# Side-chain swaps in a minibinder against an Rx N-terminal domain-containing protein

The starting design was a 65-residue, four-helix minibinder set against a mostly helical surface of an Rx N-terminal domain-containing protein from Maleae. All structures and binding outcomes here were computed predictions, and none was measured experimentally.

Target sequence: MDFRGLGRIERAFVPWLEEVCSSNPSLIDCMLKRTPMFVVCAFTALGRVLHFLKTTKVKDMTRDASDHLQLFWEEVEALRFDLAWLKPHVQTAFGMNKFIQRAGRLKRLREDVDVLEHELKMRRAAVAVTKVDLAVAKNNLGKAEQEFNGIDMDGELGYGTG

Starting design: MDEILREVRTDPKKREEAVRIAEENPDLAKAALDNVRRARAAGYPDEGGFFFNVLAEAVELAERQ

Binder Phe50, Phe51 and Phe52, on helix 4, lay across target residues including Phe38, Cys41, Glu75 and Ala78. Binder helices 1 and 2 covered the target from Met37 to Cys41, helix 3 ran past target Leu71, Glu74 and Leu79, and the following loop reached target Asp64, Asp67 and His68. Each round altered the parent, meaning the best design up to that point.

Round 1. Tyr44Phe and Glu47Ser changed the binder loop, where Tyr44 had hydrogen-bonded to target Asp64 and Asp67, and Glu47 to target His68. The variant was a poorer predicted binder and was dropped. Ser47 kept the bond to His68, but Phe44 touched only that histidine. Losing contact with the aspartates may have contributed, although the swaps were not separated.

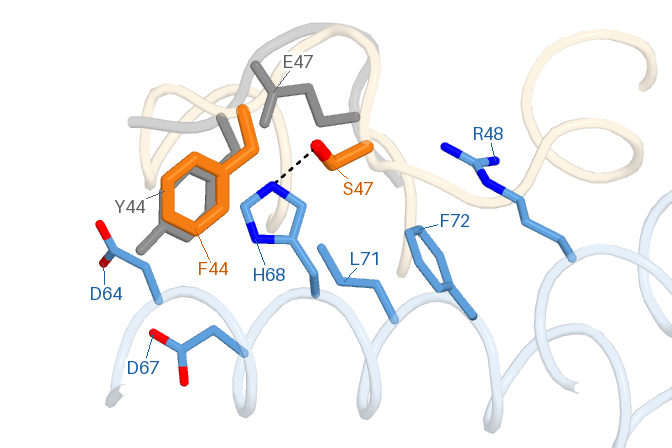
Tyr44Phe and Glu47Ser, with old side chains in gray, new ones in orange, and target residues including Asp64, Asp67 and His68 in blue. Dashes in these pictures mark polar contacts in a single prediction; the description keeps to bonds found in a majority of the models.

Round 2. Val19Leu in helix 2 and Ala42Met in helix 3 replaced binder residues that had no consistent contact with the target. The result was a better predicted binder and became the parent. Leu19 still made no lasting contact, while Met42 grazed target Asp67 and Leu71. Such light contact explained little, and better packing within the binder was another possibility.

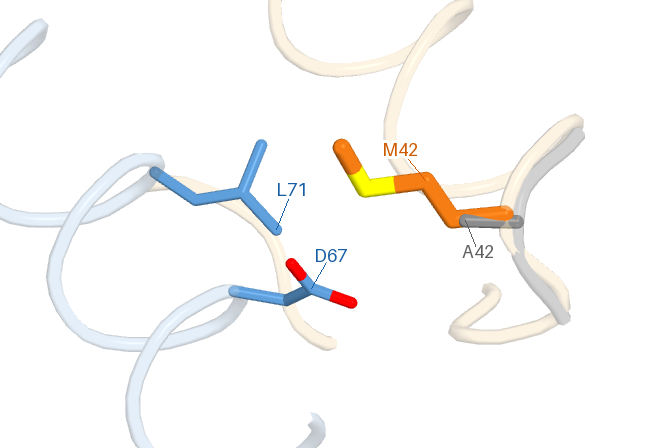
Ala42Met beside target Asp67 and Leu71.

Round 3. Glu17Arg was combined with Leu28Phe. Binder Glu17 had rested against target Met37, and Leu28, on helix 3, among target Phe38, Ala78 and Leu79. This was a far poorer predicted binder, and the parent stood. The variant could not be placed reliably on the target, so its contacts were unknown. Either the charge reversal or crowding by the larger ring could have been responsible.

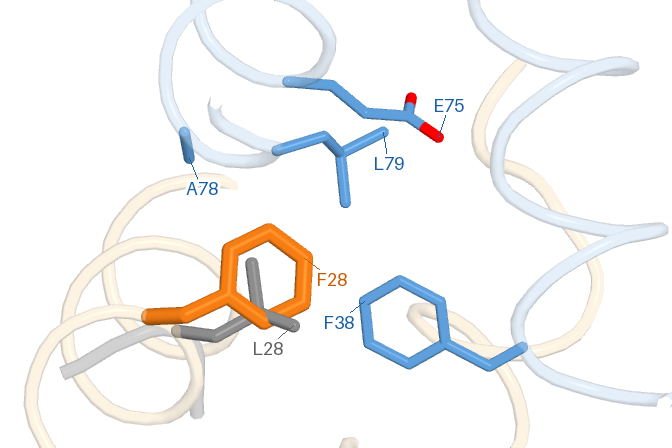
Leu28Phe, overlaid on the parent's pose, with target Phe38, Glu75, Ala78 and Leu79.

Round 4. Ile21Met altered a helix 2 residue lying against target Met37 and Phe38. It gave a poorer predicted binder and was not kept. Met21 reached the same partners, while binder Tyr44 lost its packing against target Asp64. The stiffer, branched isoleucine probably fitted this hydrophobic patch better than a flexible methionine.

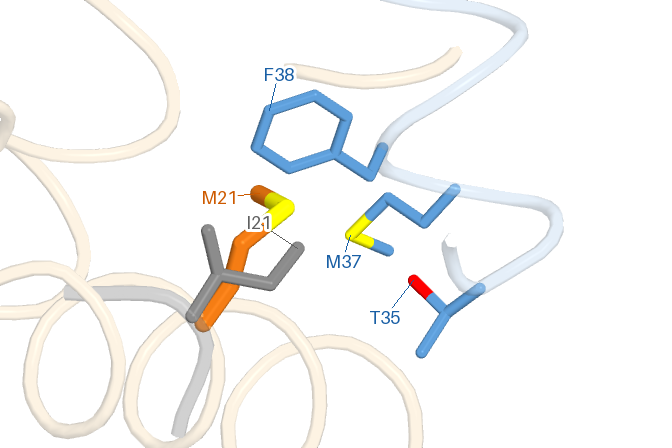
Ile21Met with target Thr35, Met37 and Phe38.

Round 5. Tyr44Trp replaced the partner of the target aspartates, and Phe50Tyr modified a ring that lay on target Cys41 and Thr44. Predicted binding was about the same, so the parent was retained. Trp44 lacked the hydrogen bonds but still covered target Asp64, Asp67 and His68, and Tyr50 reproduced the contacts of Phe50. The broad indole may have made up for the lost bonds, or the two swaps may have offset each other.

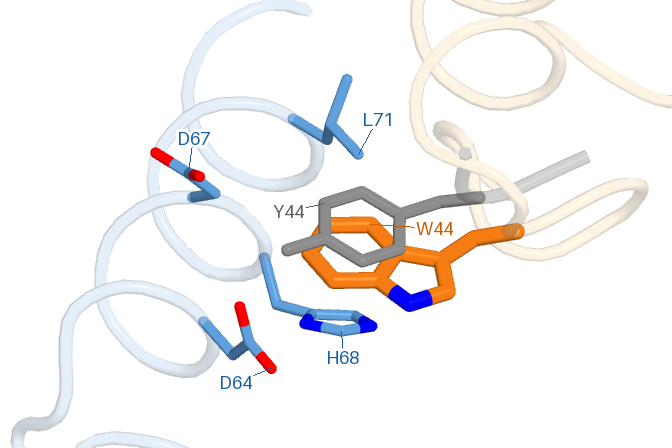
Tyr44Trp with target Asp64, Asp67, His68 and Leu71.

Round 6. Glu47Tyr exchanged the loop glutamate that hydrogen-bonded to target His68 for an aromatic residue. A poorer predicted binder resulted and was set aside. Tyr47 leaned on His68 without bonding to it, and binder Tyr44 lost its hydrogen bond to target Asp67. This suggested that the glutamate helped to seat the loop as a whole.

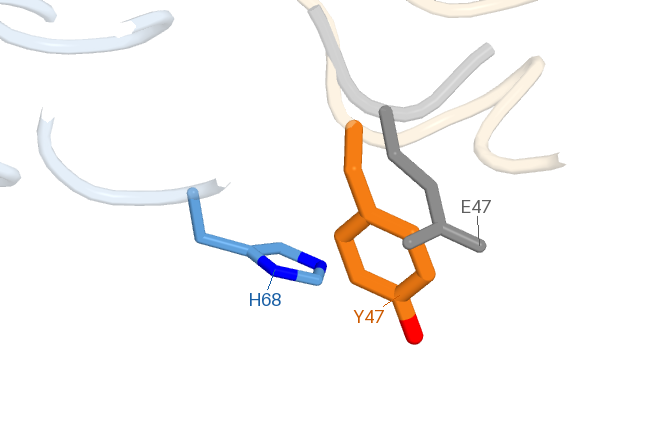
Glu47Tyr next to target His68.

Round 7. Glu47His changed the same partner of target His68, while Phe52Asn removed a helix 4 ring spanning target Glu74, Glu75 and Ala78. The pair made a far poorer predicted binder and was discarded. His47 touched His68 without a hydrogen bond, Asn52 reached only Glu75, and the backbone of binder Gly48 lost its bond to target Arg48. A looser loop and reduced aromatic coverage were both plausible causes.

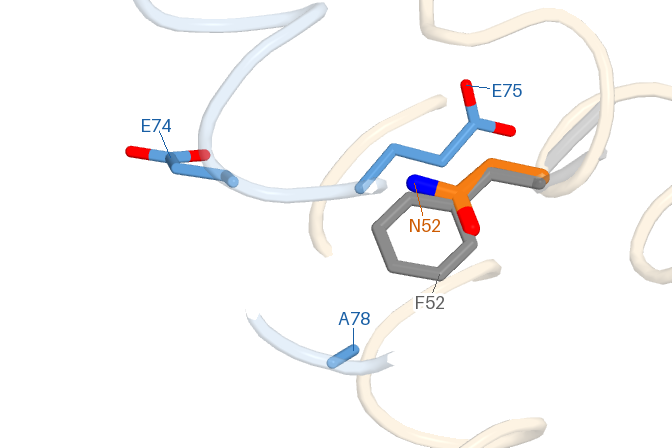
Phe52Asn with target Glu74, Glu75 and Ala78.

Round 8. Leu28Trp enlarged the residue nestled among target Phe38, Ala78 and Leu79. The variant was a far poorer predicted binder, leaving the parent unchanged. Trp28 gave up Leu79, reached target Arg80 and hydrogen-bonded to the Ala78 backbone, while binder Phe51 lost contact with target Ala42. Despite the new bond, the indole was probably too bulky for a site that suited leucine.

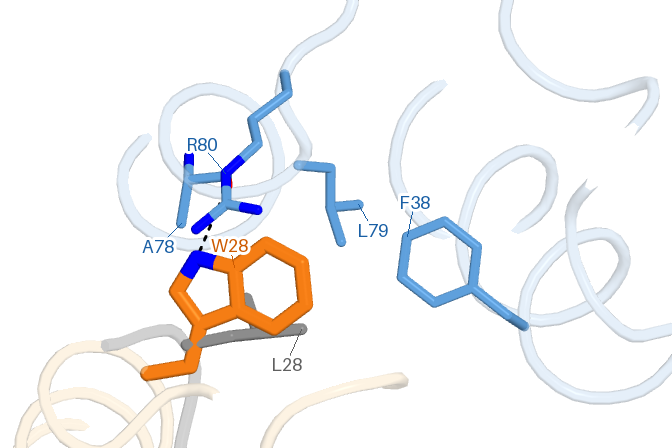
Leu28Trp with target Phe38, Ala78, Leu79 and Arg80.

Round 9. Lys14Phe and Ala39Phe put rings on helices 2 and 3, where the parent touched target Met37 and Leu71, respectively. They produced a far poorer predicted binder and were not carried forward. Phe14 added contact with target Phe38, and Phe39 with target Phe72. However, binder Ile21 came away from target Met37, and binder Leu28 from target Phe38 and Leu79. The added bulk may have wedged the existing hydrophobic interface apart.

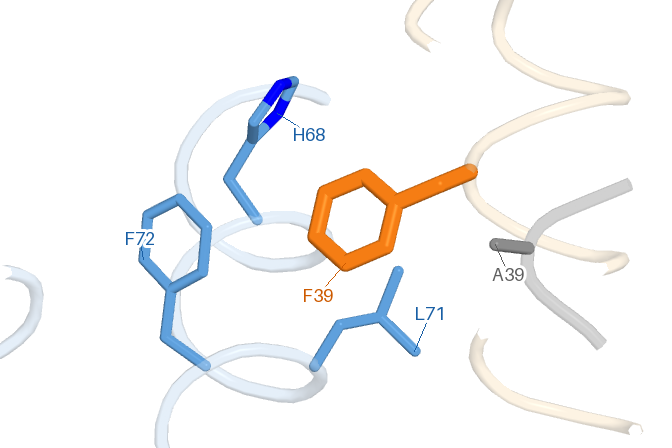
Ala39Phe with target His68, Leu71 and Phe72.

Round 10. Glu17Pro replaced a helix 2 neighbour of target Met37. It was a comparable predicted binder, and the parent stayed. Pro17 still met Met37, binder Lys14 no longer did, and binder Met42 settled against target Leu71. The negative charge at position 17 therefore appeared dispensable.

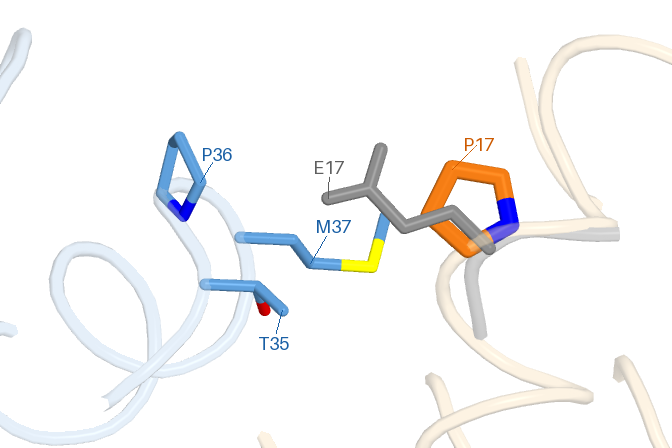
Glu17Pro with target Thr35, Pro36 and Met37.

Round 11. Asn35Gln was paired with Phe50Tyr. Binder Asn35, on helix 3, had hydrogen-bonded to target Glu74 and the Leu71 backbone, while Phe50 lay on target Cys41 and Thr44. This better predicted binder became the parent. Gln35 preserved those bonds and added packing against Leu71, Tyr50 kept the old ring's contacts, and binder Phe51 lost its packing against target Glu75. Glutamine's extra methylene may have improved the fit, but neither swap was tested alone.

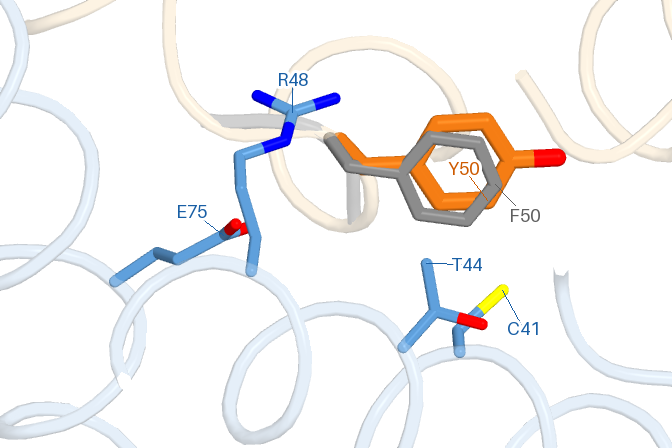
Phe50Tyr with target Cys41, Thr44, Arg48 and Glu75.

Round 12. Phe51Tyr added a hydroxyl to the helix 4 ring surrounded by target Phe38, Cys41, Ala42 and Leu79. The swap yielded a far poorer predicted binder and was dropped. Tyr51 traded packing with target Ala42 for Glu75. Binder Lys14 also left target Met37, and binder Asn25 lost its hydrogen bond to target Arg34. The largely nonpolar pocket probably could not house the hydroxyl without shifting the binder.

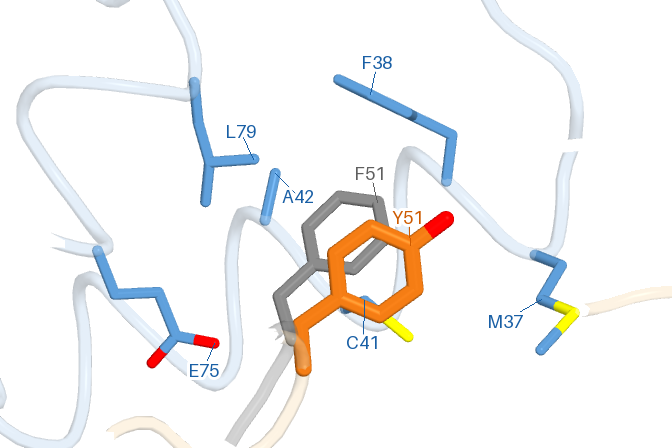
Phe51Tyr among target residues including Phe38, Cys41, Ala42 and Leu79.

Round 13. Tyr44Phe and Glu47Asp altered the loop residues bonded to target Asp64, Asp67 and His68. The outcome was a poorer predicted binder, and neither swap was kept. Asp47 still bonded to His68, while Phe44 touched Asp67 and His68 but made no hydrogen bonds and missed Asp64. Either that loss or the shorter reach of aspartate could have accounted for the decline.

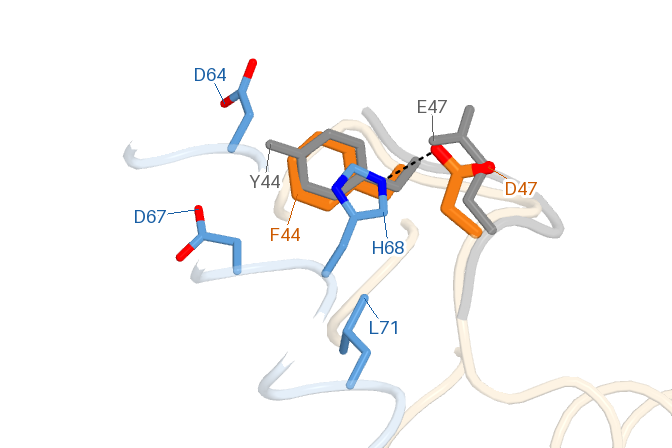
Tyr44Phe and Glu47Asp with target Asp64, Asp67, His68 and Leu71.

Round 14. Ile4Met changed a helix 1 residue that touched target Met37, Val40 and Cys41. The variant was a better predicted binder and took over as the parent. Met4 kept Met37 and Cys41 but released Val40. Target Arg48 now formed a salt bridge with binder Asp2 and lay against binder Tyr50. The unbranched side chain may have let the binder's N-terminus settle nearer that arginine.

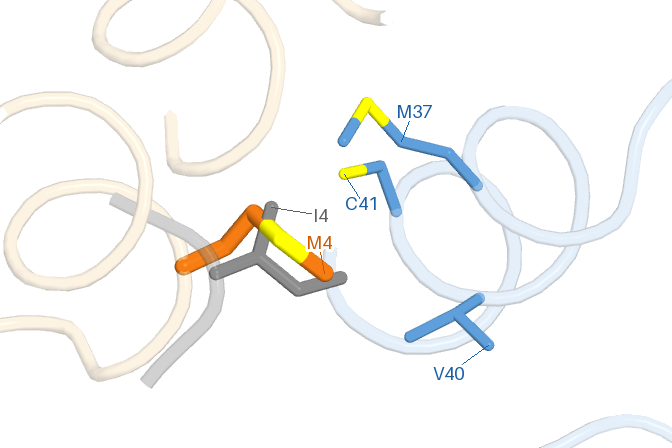
Ile4Met with target Met37, Val40 and Cys41.

Round 15. Tyr44Ser shortened the residue covering target Asp64, Asp67 and His68, and Tyr50Phe reverted the one on target Cys41, Thr44 and Arg48. Together they gave a far poorer predicted binder, so the parent remained. Ser44 had no persistent target contact, and Phe50 no longer reached Arg48. The salt bridge from binder Asp2 disappeared, as did the contacts of binder Met4 with target Cys41 and binder Ala39 with target Leu71. Both swaps may have contributed to this widespread loosening.

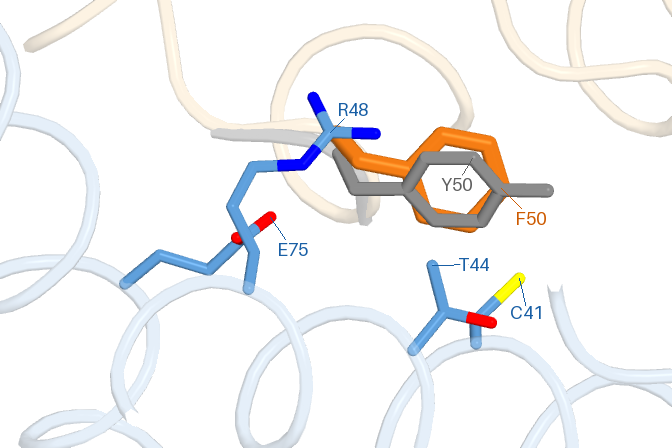
Tyr50Phe with target Cys41, Thr44, Arg48 and Glu75.

Round 16. Glu47Thr put a short, neutral, branched residue at the position bonded to target His68. It was a far poorer predicted binder and was discarded. Thr47 kept the hydrogen bond and also pressed against the histidine, so the contacts did not explain the drop. Glutamate's charge, reach or effect on loop shape may have mattered beyond the bond itself.

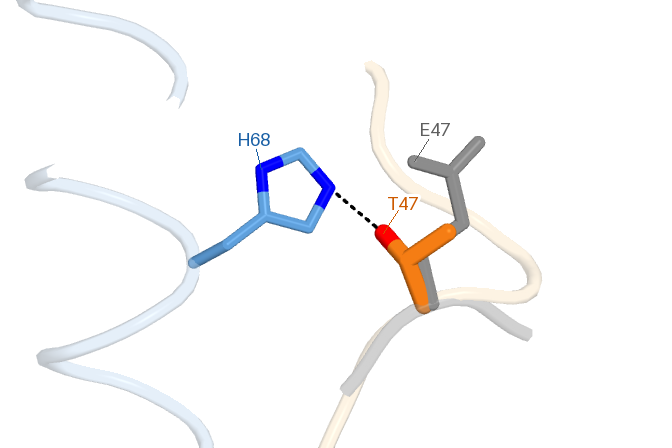
Glu47Thr next to target His68.

Round 17. Met4Ile reverted the residue on target Met37 and Cys41, and Leu28Trp enlarged the one among target Phe38, Ala78 and Leu79. The combination was a far poorer predicted binder and was not kept. Ile4 made no stable contact, while Trp28 touched target Phe38 and Arg80 and bonded to the Ala78 backbone. Binder Glu17 gained a hydrogen bond to target Thr35, but binder Asp2, Ile21 and Asn25 lost target Arg48, Met37 and Arg34, respectively. Rounds 8 and 14 suggested that both swaps were unfavorable.

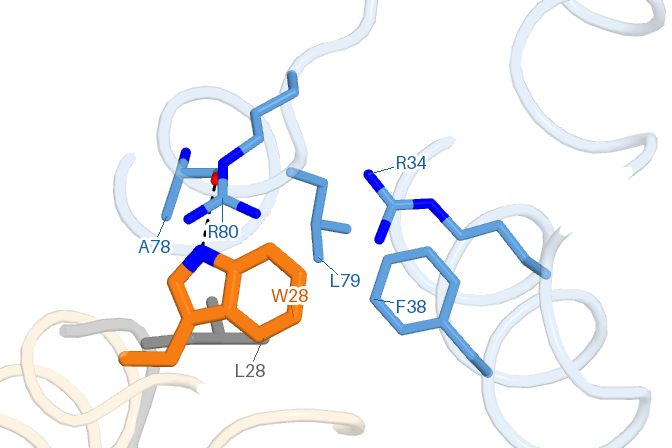
Leu28Trp with target Arg34, Phe38, Ala78, Leu79 and Arg80.

Round 18. Tyr50Glu replaced the aromatic residue that lay on target Cys41, Thr44 and Arg48 and bonded through its backbone to target Glu75. A far poorer predicted binder resulted, and the parent stood. No reliable bound arrangement emerged. The likely costs were the lost ring surface and a negative charge placed near Glu75.

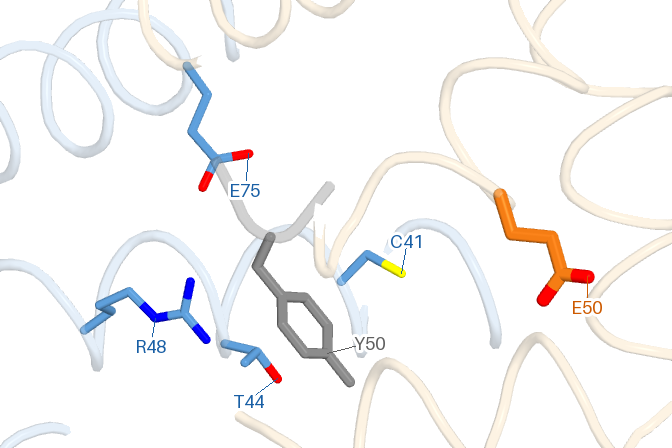
Tyr50Glu, overlaid on the parent's pose, with target Cys41, Thr44, Arg48 and Glu75.

The best design overall came from round 14 and carried Ile4Met, Val19Leu, Asn35Gln, Ala42Met and Phe50Tyr. It was a far better predicted binder than the starting design, and its interface was modelled with confidence.

Final design: MDEMLREVRTDPKKREEALRIAEENPDLAKAALDQVRRARAMGYPDEGGYFFNVLAEAVELAERQ

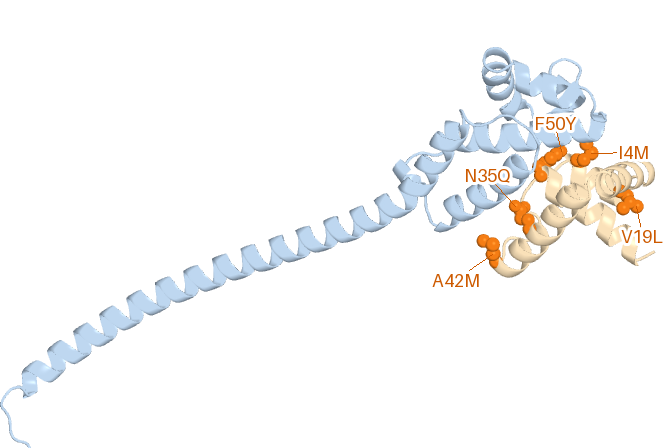
The final complex, with the target in pale blue, the binder in pale orange, and side chains that differ from the start as orange spheres.

For this target, the predictions favored an aromatic core on binder helix 4: Tyr50 against target Cys41, Thr44 and Arg48, Phe51 among target Phe38, Cys41 and Leu79, and Phe52 over target Glu74, Glu75 and Ala78. The backbone of this stretch hydrogen-bonded to Glu75. Around it they favored medium-sized nonpolar side chains, with binder Met4 and Ile21 on target Met37 and binder Leu28 beside target Phe38.

Polar contacts completed the favored interface. Binder Gln35 and Arg38 engaged target Glu74, binder Asp2 paired with target Arg48, and binder Asn25 bonded to target Arg34. In the loop, the predictions favored Glu47 facing target His68 and a large aromatic residue at position 44 that reached target Asp64 and Asp67, although position 44 was never changed alone.

The clearest binder changes to avoid, each predicted to weaken binding by itself, were tryptophan at 28, tyrosine at 51, threonine or tyrosine at 47, glutamate at 50 and methionine at 21. Paired swaps also cautioned against small residues at 44 or 52 and added rings at 14 and 39. Extra contacts from a larger side chain were a poor guide to predicted binding when they displaced the hydrophobic packing already in place.